User: A glutamate on a strand of the target, a DUF2835 domain-containing protein from a Gammaproteobacteria bacterium, offers a binder both its backbone and its charge. How does this 83-residue minibinder meet it?

Target: MNSEFHFSLDIDREDYLRYYSGDAKSVQVRANQGLIVEFPASALKSHVTYSGIQGNFVIKFDENNKLLALDKY

Starting binder: SAEERLERMQAAARREGAAYIAARNAELAERGIAARVSPIPEMILRDDGSLRLRLPLEHRGIRVLSATMDFDPDGRLTRHPNN

Co-folded model of the target and the binder:
Amino acid sequence: MNSEFHFSLDIDREDYLRYYSGDAKSVQVRANQGLIVEFPASALKSHVTYSGIQGNFVIKFDENNKLLALDKY
Amino acid sequence: SAEERLERMQAAARREGAAYIAARNAELAERGIAARVSPIPEMILRDDGSLRLRLPLEHRGIRVLSATMDFDPDGRLTRHPNN
């Protein structure tokens, strides 16, 4: 059974480009369970629009705490 | 399961963190130092699969510095604050 966490993002396009678009960047979010979760910023790339990144997300990890999915819902 | 494994990591981190907080604050009090380690640590699941516990040292409500502890997926302590 995989671990799941939920969080919200509201990052405008300028902040995304400035802080998260480069190679080897990481993102830290506080999930709704209280745990801070770190994941590669590359996982956000498919969710970027001209307005940046907004919405509610679920992040899933395998039994070795490796990222399986980051999906908007 | 991944959920049970993470819960064990978190439990191990909470135990080690509580022990550190208690010991360090007793030492600071014994030395007459007003700073205290916060009783509420930050817990971070890292992108390499490890768990990091961040333990802020506070003086007059201001974070002066932080100690860290790292735990592997088996819940073993791999980094202690003075290493």
């Amino acid at each position: 059974m995989n671990s799941e966490f939920h969080f919200s993002l509201d990052i405008d396009r300028e902040d995304y480009l400035r802080y998260y678009s480069g190679d080897a960047k990481s993102v830290q979010v506080r999930a709704n369970q209280g745990l801070i979760v770190e994941f590669p910023a590359s996982a956000l790339k498919s969710h970027v629009t001209y307005s940046g990144i907004q919405g509610n997300f679920v992040i899933k990890f395998d039994e070795n705490n490796k990222l399986l999915a980051l999906d908007k819902y | 399961s991944a959920e049970e494994r993470l819960e064990r990591m978190q439990a191990a981190a909470r135990r080690e963190g509580a022990a550190y907080i208690a010991a360090r604050n007793a030492e600071l009090a014994e030395r007459g130092i007003a700073a205290r380690v916060s009783p509420i640590p930050e817990m971070i699941l890292r992108d390499d699969g490890s768990l990091r516990l961040r333990l802020p040292l506070e003086h007059r409500g201001i974070r002066v510095l932080s100690a860290t502890m790292d735990f592997d997926p088996d819940g073993r302590l791999t980094r202690h604050p003075n290493n």

Model: That glutamate is E38. The binder's first strand pairs with the target's, M43 hydrogen-bonding to target I36, and L45 to target I36 and E38. Its first helix rests against the target's N-terminus. All structures and outcomes here come from comparing computed models, not from measurement. Each trial alters the parent, the best design so far.

User: The first trial is L6->E + R46->L + D47->E. Binder L6, in the helix, touches target F5; strand residue R46 forms a salt bridge with target E38; loop residue D47 hydrogen-bonds to target S26 and E38. How does it fare against the parent?

Model: It is predicted to fare far worse. No reliable pose emerges. A charge beside the target's aromatic F5 may be costly, but the three changes cannot be separated.

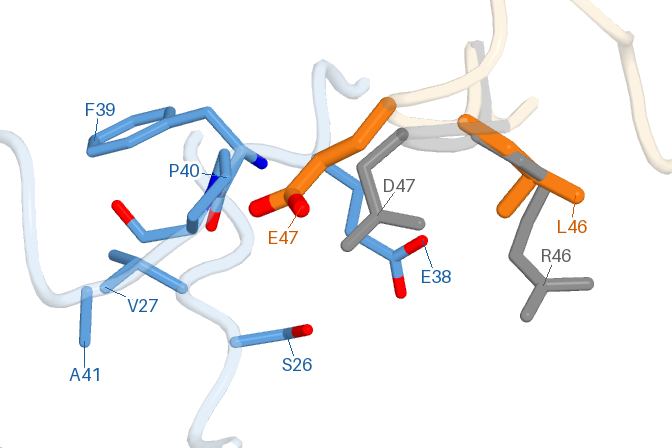
D47->E + R46->L overlaid on the parent's pose near target S26 and E38, with old side chains gray, new ones orange and target residues blue. Here and below, any dashes link polar atoms that lie close in one sampled model; the discussion ignores those that don't recur across predictions.

User: What is the effect of L6->I alone, at that contact with target F5?

Model: Unfavourable: predicted binding suffers. Isoleucine still meets F5, but binder A2 loses its hydrogen bond to target S3, and binder L45 its contact with target N65. Branching next to the backbone may shift the helix.

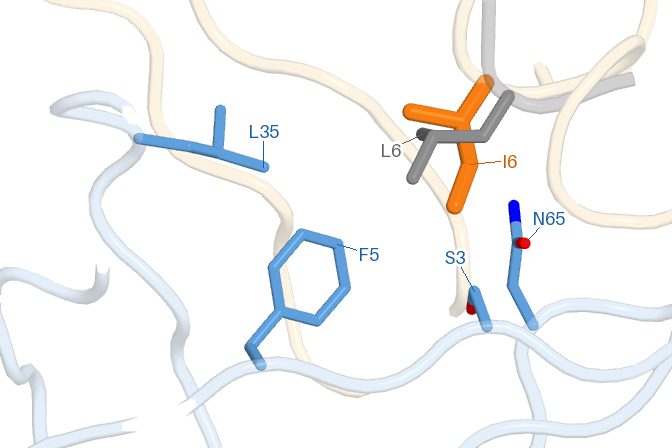
L6->I beside target S3 and F5.

User: Is there any binding benefit from L6->M, replacing the same leucine?

Model: Yes, a predicted benefit, and this becomes the parent. M6 reaches target S3 as well as F5, and binder A2 gains target D62. A flexible, unbranched chain probably fits better here. The gain comes despite losing the binder's R46 salt bridge and its S1 contact with target M1.

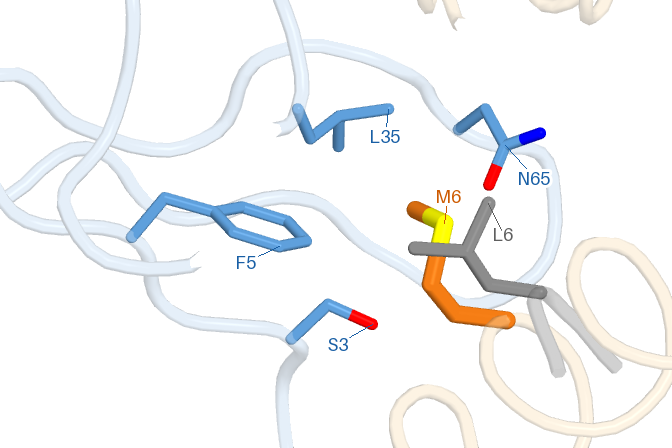
L6->M beside target S3 and F5.

User: Binder A2 nestles against target N2, D62 and E63, R46 now only grazes target E38, and D47 bonds to target S26. Could A2->G + R46->F + D47->S cost some grip?

Model: Yes, the modelled grip loosens greatly, and the binder's placement becomes uncertain. Glycine removes alanine's methyl and tends to destabilise helices, though either other change could contribute.

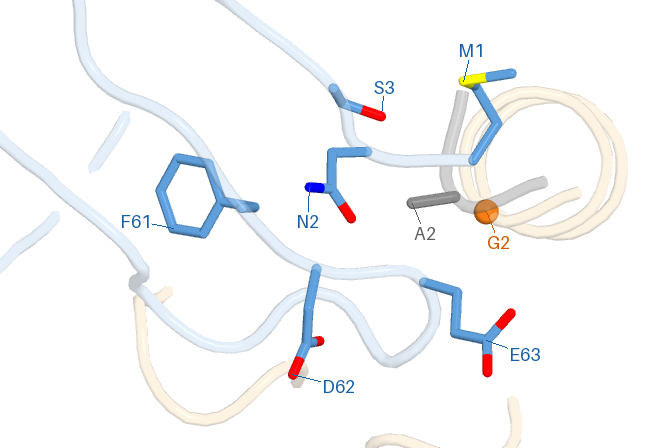
A2->G among target M1, N2, D62 and E63.

User: Would M6->F + E42->D + L45->Y strengthen the grip? M6 lies on target S3 and F5, strand residue E42 brushes target I36, and L45 sits against target L35, F61 and N65.

Model: No, it is predicted to weaken it severely, with no trustworthy pose. The aromatic rings may be too bulky for these spots, but neither is tested alone.

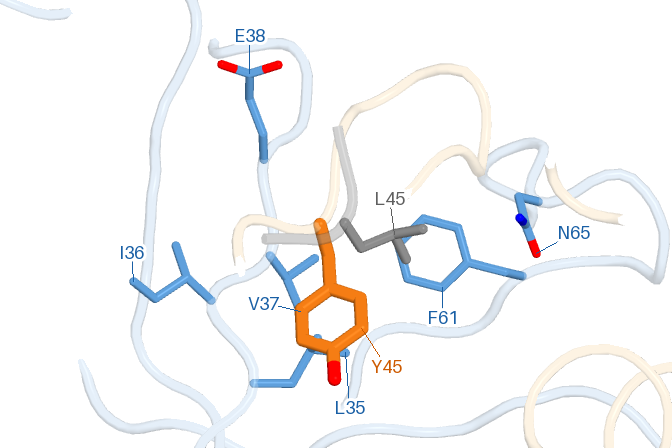
L45->Y overlaid on the parent's pose near target L35, F61 and N65.

User: How does A2->M fare? Besides its packing, the alanine makes backbone hydrogen bonds to target M1 and S3.

Model: Far worse, by prediction. Methionine still touches target M1, N2, D62 and E63, and the binder's R46 salt bridge returns, but both hydrogen bonds disappear. The larger side chain probably pushes the backbones apart.

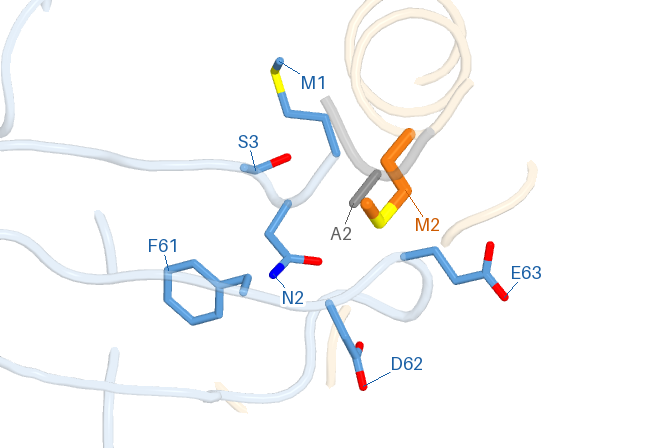
A2->M among target M1, S3, D62 and E63.

User: What is the effect of E3->D + E42->D + L45->Q? Helix residue E3 bonds backbone to backbone with target M1, E42 skims target I36, and L45 contacts target L35 and F61.

Model: Strongly unfavourable for computed binding, leaving no dependable pose. A polar amide plausibly suits that greasy patch poorly, although aspartate could also unsettle the helix.

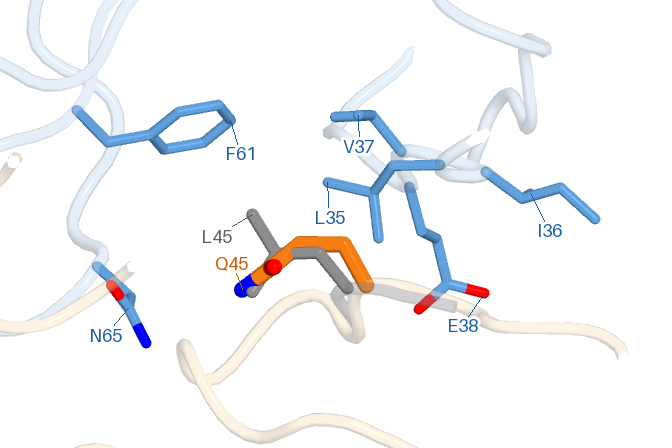
L45->Q overlaid on the parent's pose near target L35, V37 and F61.

User: Any benefit from E3->M + E42->D + L45->I, at those same contacts?

Model: None. It is a large predicted liability, and the binding arrangement is unresolved. Isoleucine keeps position 45 hydrophobic, so shape may matter there too, but the accompanying changes prevent a firm conclusion.

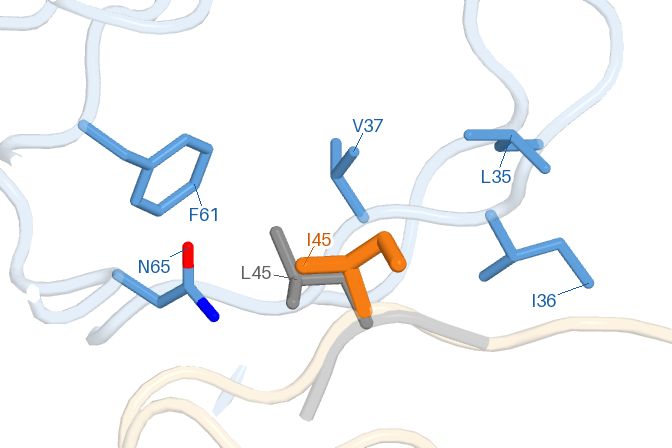
L45->I beside target L35, F61 and N65.

User: Binder I44, in the pairing strand, leans on target I36. Could I44->M cost some grip?

Model: Yes, the predicted grip loosens. Methionine keeps I36 and reaches target Q28, but binder L45 loses target L35. Isoleucine's branched shape favours strands and may help hold its neighbour in place.

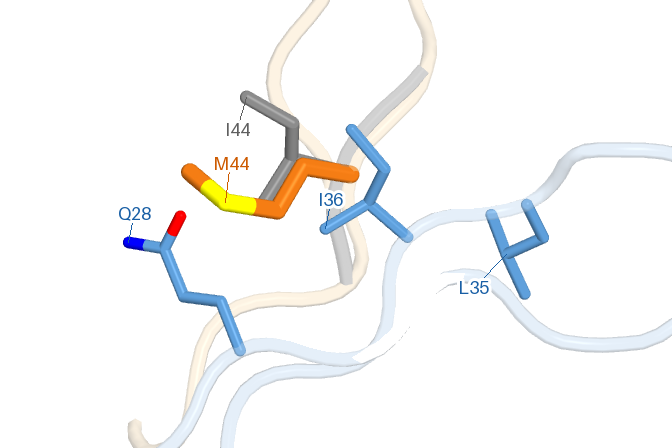
I44->M beside target Q28, L35 and I36.

User: Would E3->Q + E42->D + D47->E strengthen the grip? E3 bonds to the backbone of target M1, E42 hardly reaches target I36, and D47 meets target S26, E38 and F39.

Model: Yes, it strengthens predicted binding, and all three changes join M6 in the parent. D42 forms a salt bridge with target R30 and rests on I36. The longer E47 keeps the old contacts and adds target P40, though it remains near E38's like charge. Q3 only brushes the target's N-terminus, while binder S1 regains target M1 and A2 loses its bond to target S3. The added contacts may explain the gain, but no change earns credit alone.

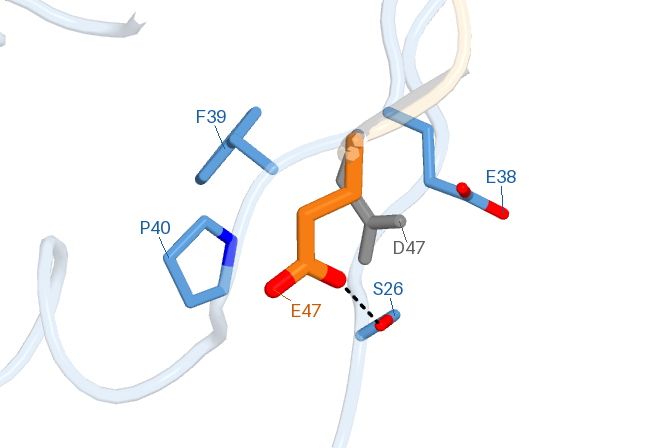
D47->E beside target S26, E38, F39 and P40.

User: How does A2->T + R5->K + M43->A fare? A2 bonds to target M1, helix residue R5 hydrogen-bonds to target E63 and N64, and M43 covers target L35 while pairing with I36.

Model: It fares far worse in the prediction, with no clear placement. Threonine may crowd position 2, lysine offers fewer hydrogen-bonding options than arginine, and alanine gives up hydrophobic surface. Any of these could matter.

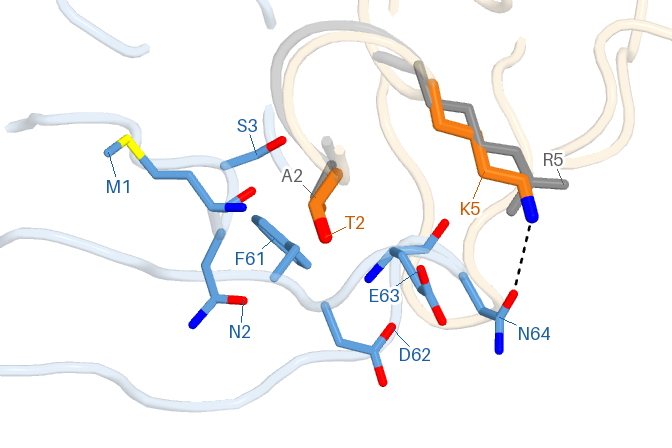
A2->T + R5->K near target M1, E63 and N64.

User: What is the effect of D42->E + H80->F + P81->L? D42 engages target R30 and I36, while H80 and P81, in the binder's fourth strand, have no consistent target contact.

Model: Favourable: predicted binding improves, making this the parent. E42 keeps I36 but loses the salt bridge, and neither F80 nor L81 steadily touches the target, so the contacts don't explain the gain. Replacing proline might steady the binder's own sheet.

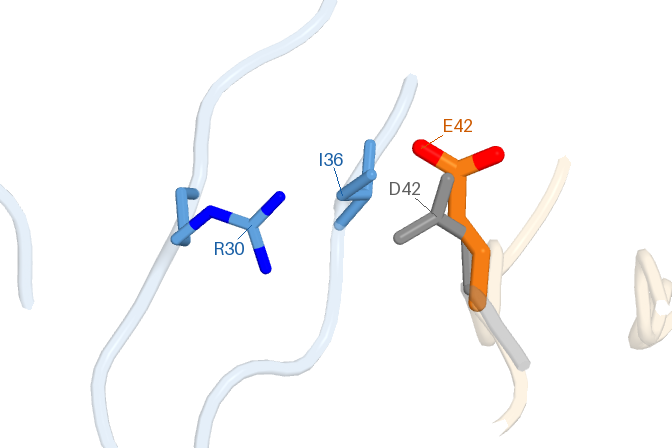
D42->E beside target R30 and I36.

User: Any benefit from M6->L + I44->Y + E47->K? M6 touches target S3 and F5, I44 touches target I36, and E47 bonds to target S26 and E38.

Model: None. It is a major predicted liability, without a credible pose. Lysine might seem a natural partner for E38, but this trial also undoes the helpful methionine and replaces I44, so its own effect is unknown.

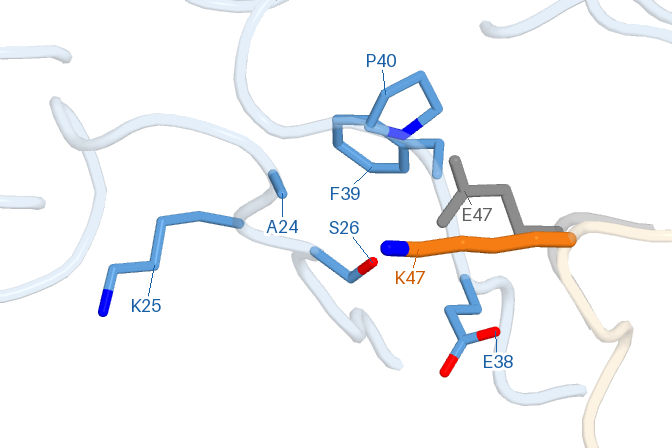
E47->K overlaid on the parent's pose near target S26, E38 and P40.

User: Could A2->R cost some grip? The alanine bonds to target M1 and sits against the target's acidic D62 and E63.

Model: Yes, the expected grip loosens sharply. Arginine hydrogen-bonds to target N2 but forms no salt bridge. Binder positions 1 to 3 all lose their contacts with target M1, and M6 loses target S3. Bulk seems to outweigh complementary charge.

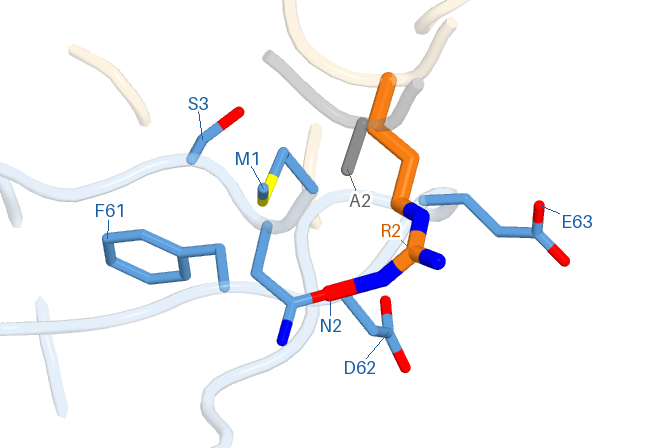
A2->R among target M1, N2, D62 and E63.

User: Would A2->G + R5->W + D48->M strengthen the grip? A2 and R5 hold the target loop from D62 to N64, and binder loop residue D48 grazes target K66.

Model: No, the modelled grip is far weaker, and the pose is uncertain. Losing alanine's methyl and arginine's hydrogen-bonding group could release that target loop, though no change is isolated.

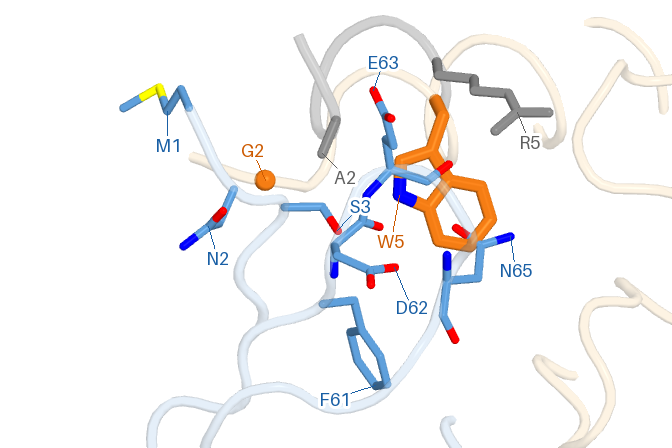
A2->G + R5->W overlaid on the parent's pose near target N2, D62 and E63.

User: How does A2->H + E42->N + D48->E fare? A2 bonds to target M1, E42 rests on target I36, and D48 lies just within reach of target K66.

Model: It is predicted to fare far worse. Histidine hydrogen-bonds to target S3 and D62, but the contacts with target M1 vanish, as does binder R5's bond to target N64. N42 only skims target R30 and I36, and E48 brings negative charge near target E38. Crowding and repulsion may both contribute.

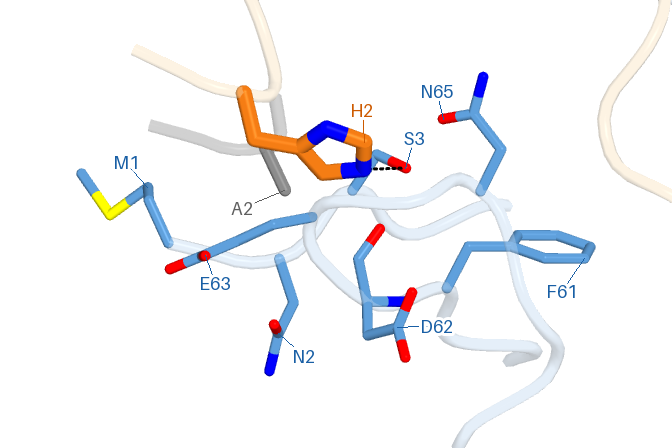
A2->H among target M1, S3, D62 and E63.

User: Which design is best overall?

Model: The one carrying E3->Q + L6->M + D47->E + H80->F + P81->L, with position 42 back at glutamate. It is predicted to bind far better than the start, with a confidently modelled interface.

Final binder: SAQERMERMQAAARREGAAYIAARNAELAERGIAARVSPIPEMILREDGSLRLRLPLEHRGIRVLSATMDFDPDGRLTRFLNN

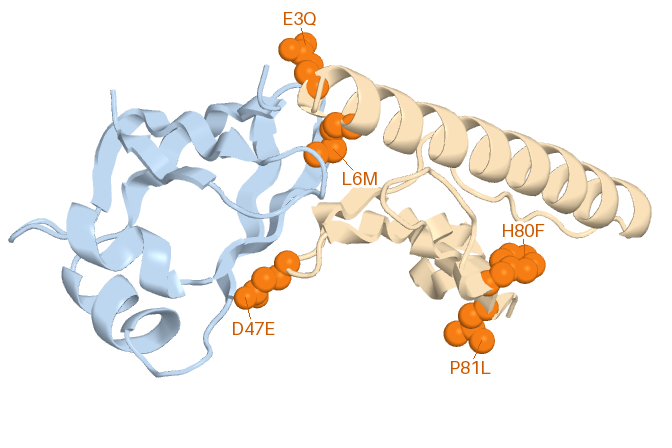
The final complex, with the target pale blue, the binder pale orange and side chains that differ from the start as orange spheres.

User: What does this target want from a binder?

Model: The predictions favour a strand paired with target I36 and E38 and lined with hydrophobic side chains: binder M43 on target L35, I44 on target I36, and L45 against target L35 and F61. Just beyond it, an acidic residue at binder position 47 bonds to target S26. Salt bridges to target R30 and E38 appear dispensable.

They also favour a helix tucked against target M1, with small alanine at position 2, arginine at 5 reaching target E63 and N64, and flexible methionine at 6 over target S3 and F5.

The clearest things to avoid are bulk at binder position 2, isoleucine at 6 and methionine at 44. Glycine at 2 and replacements for R5 or L45 also look risky, though that evidence comes only from combined changes.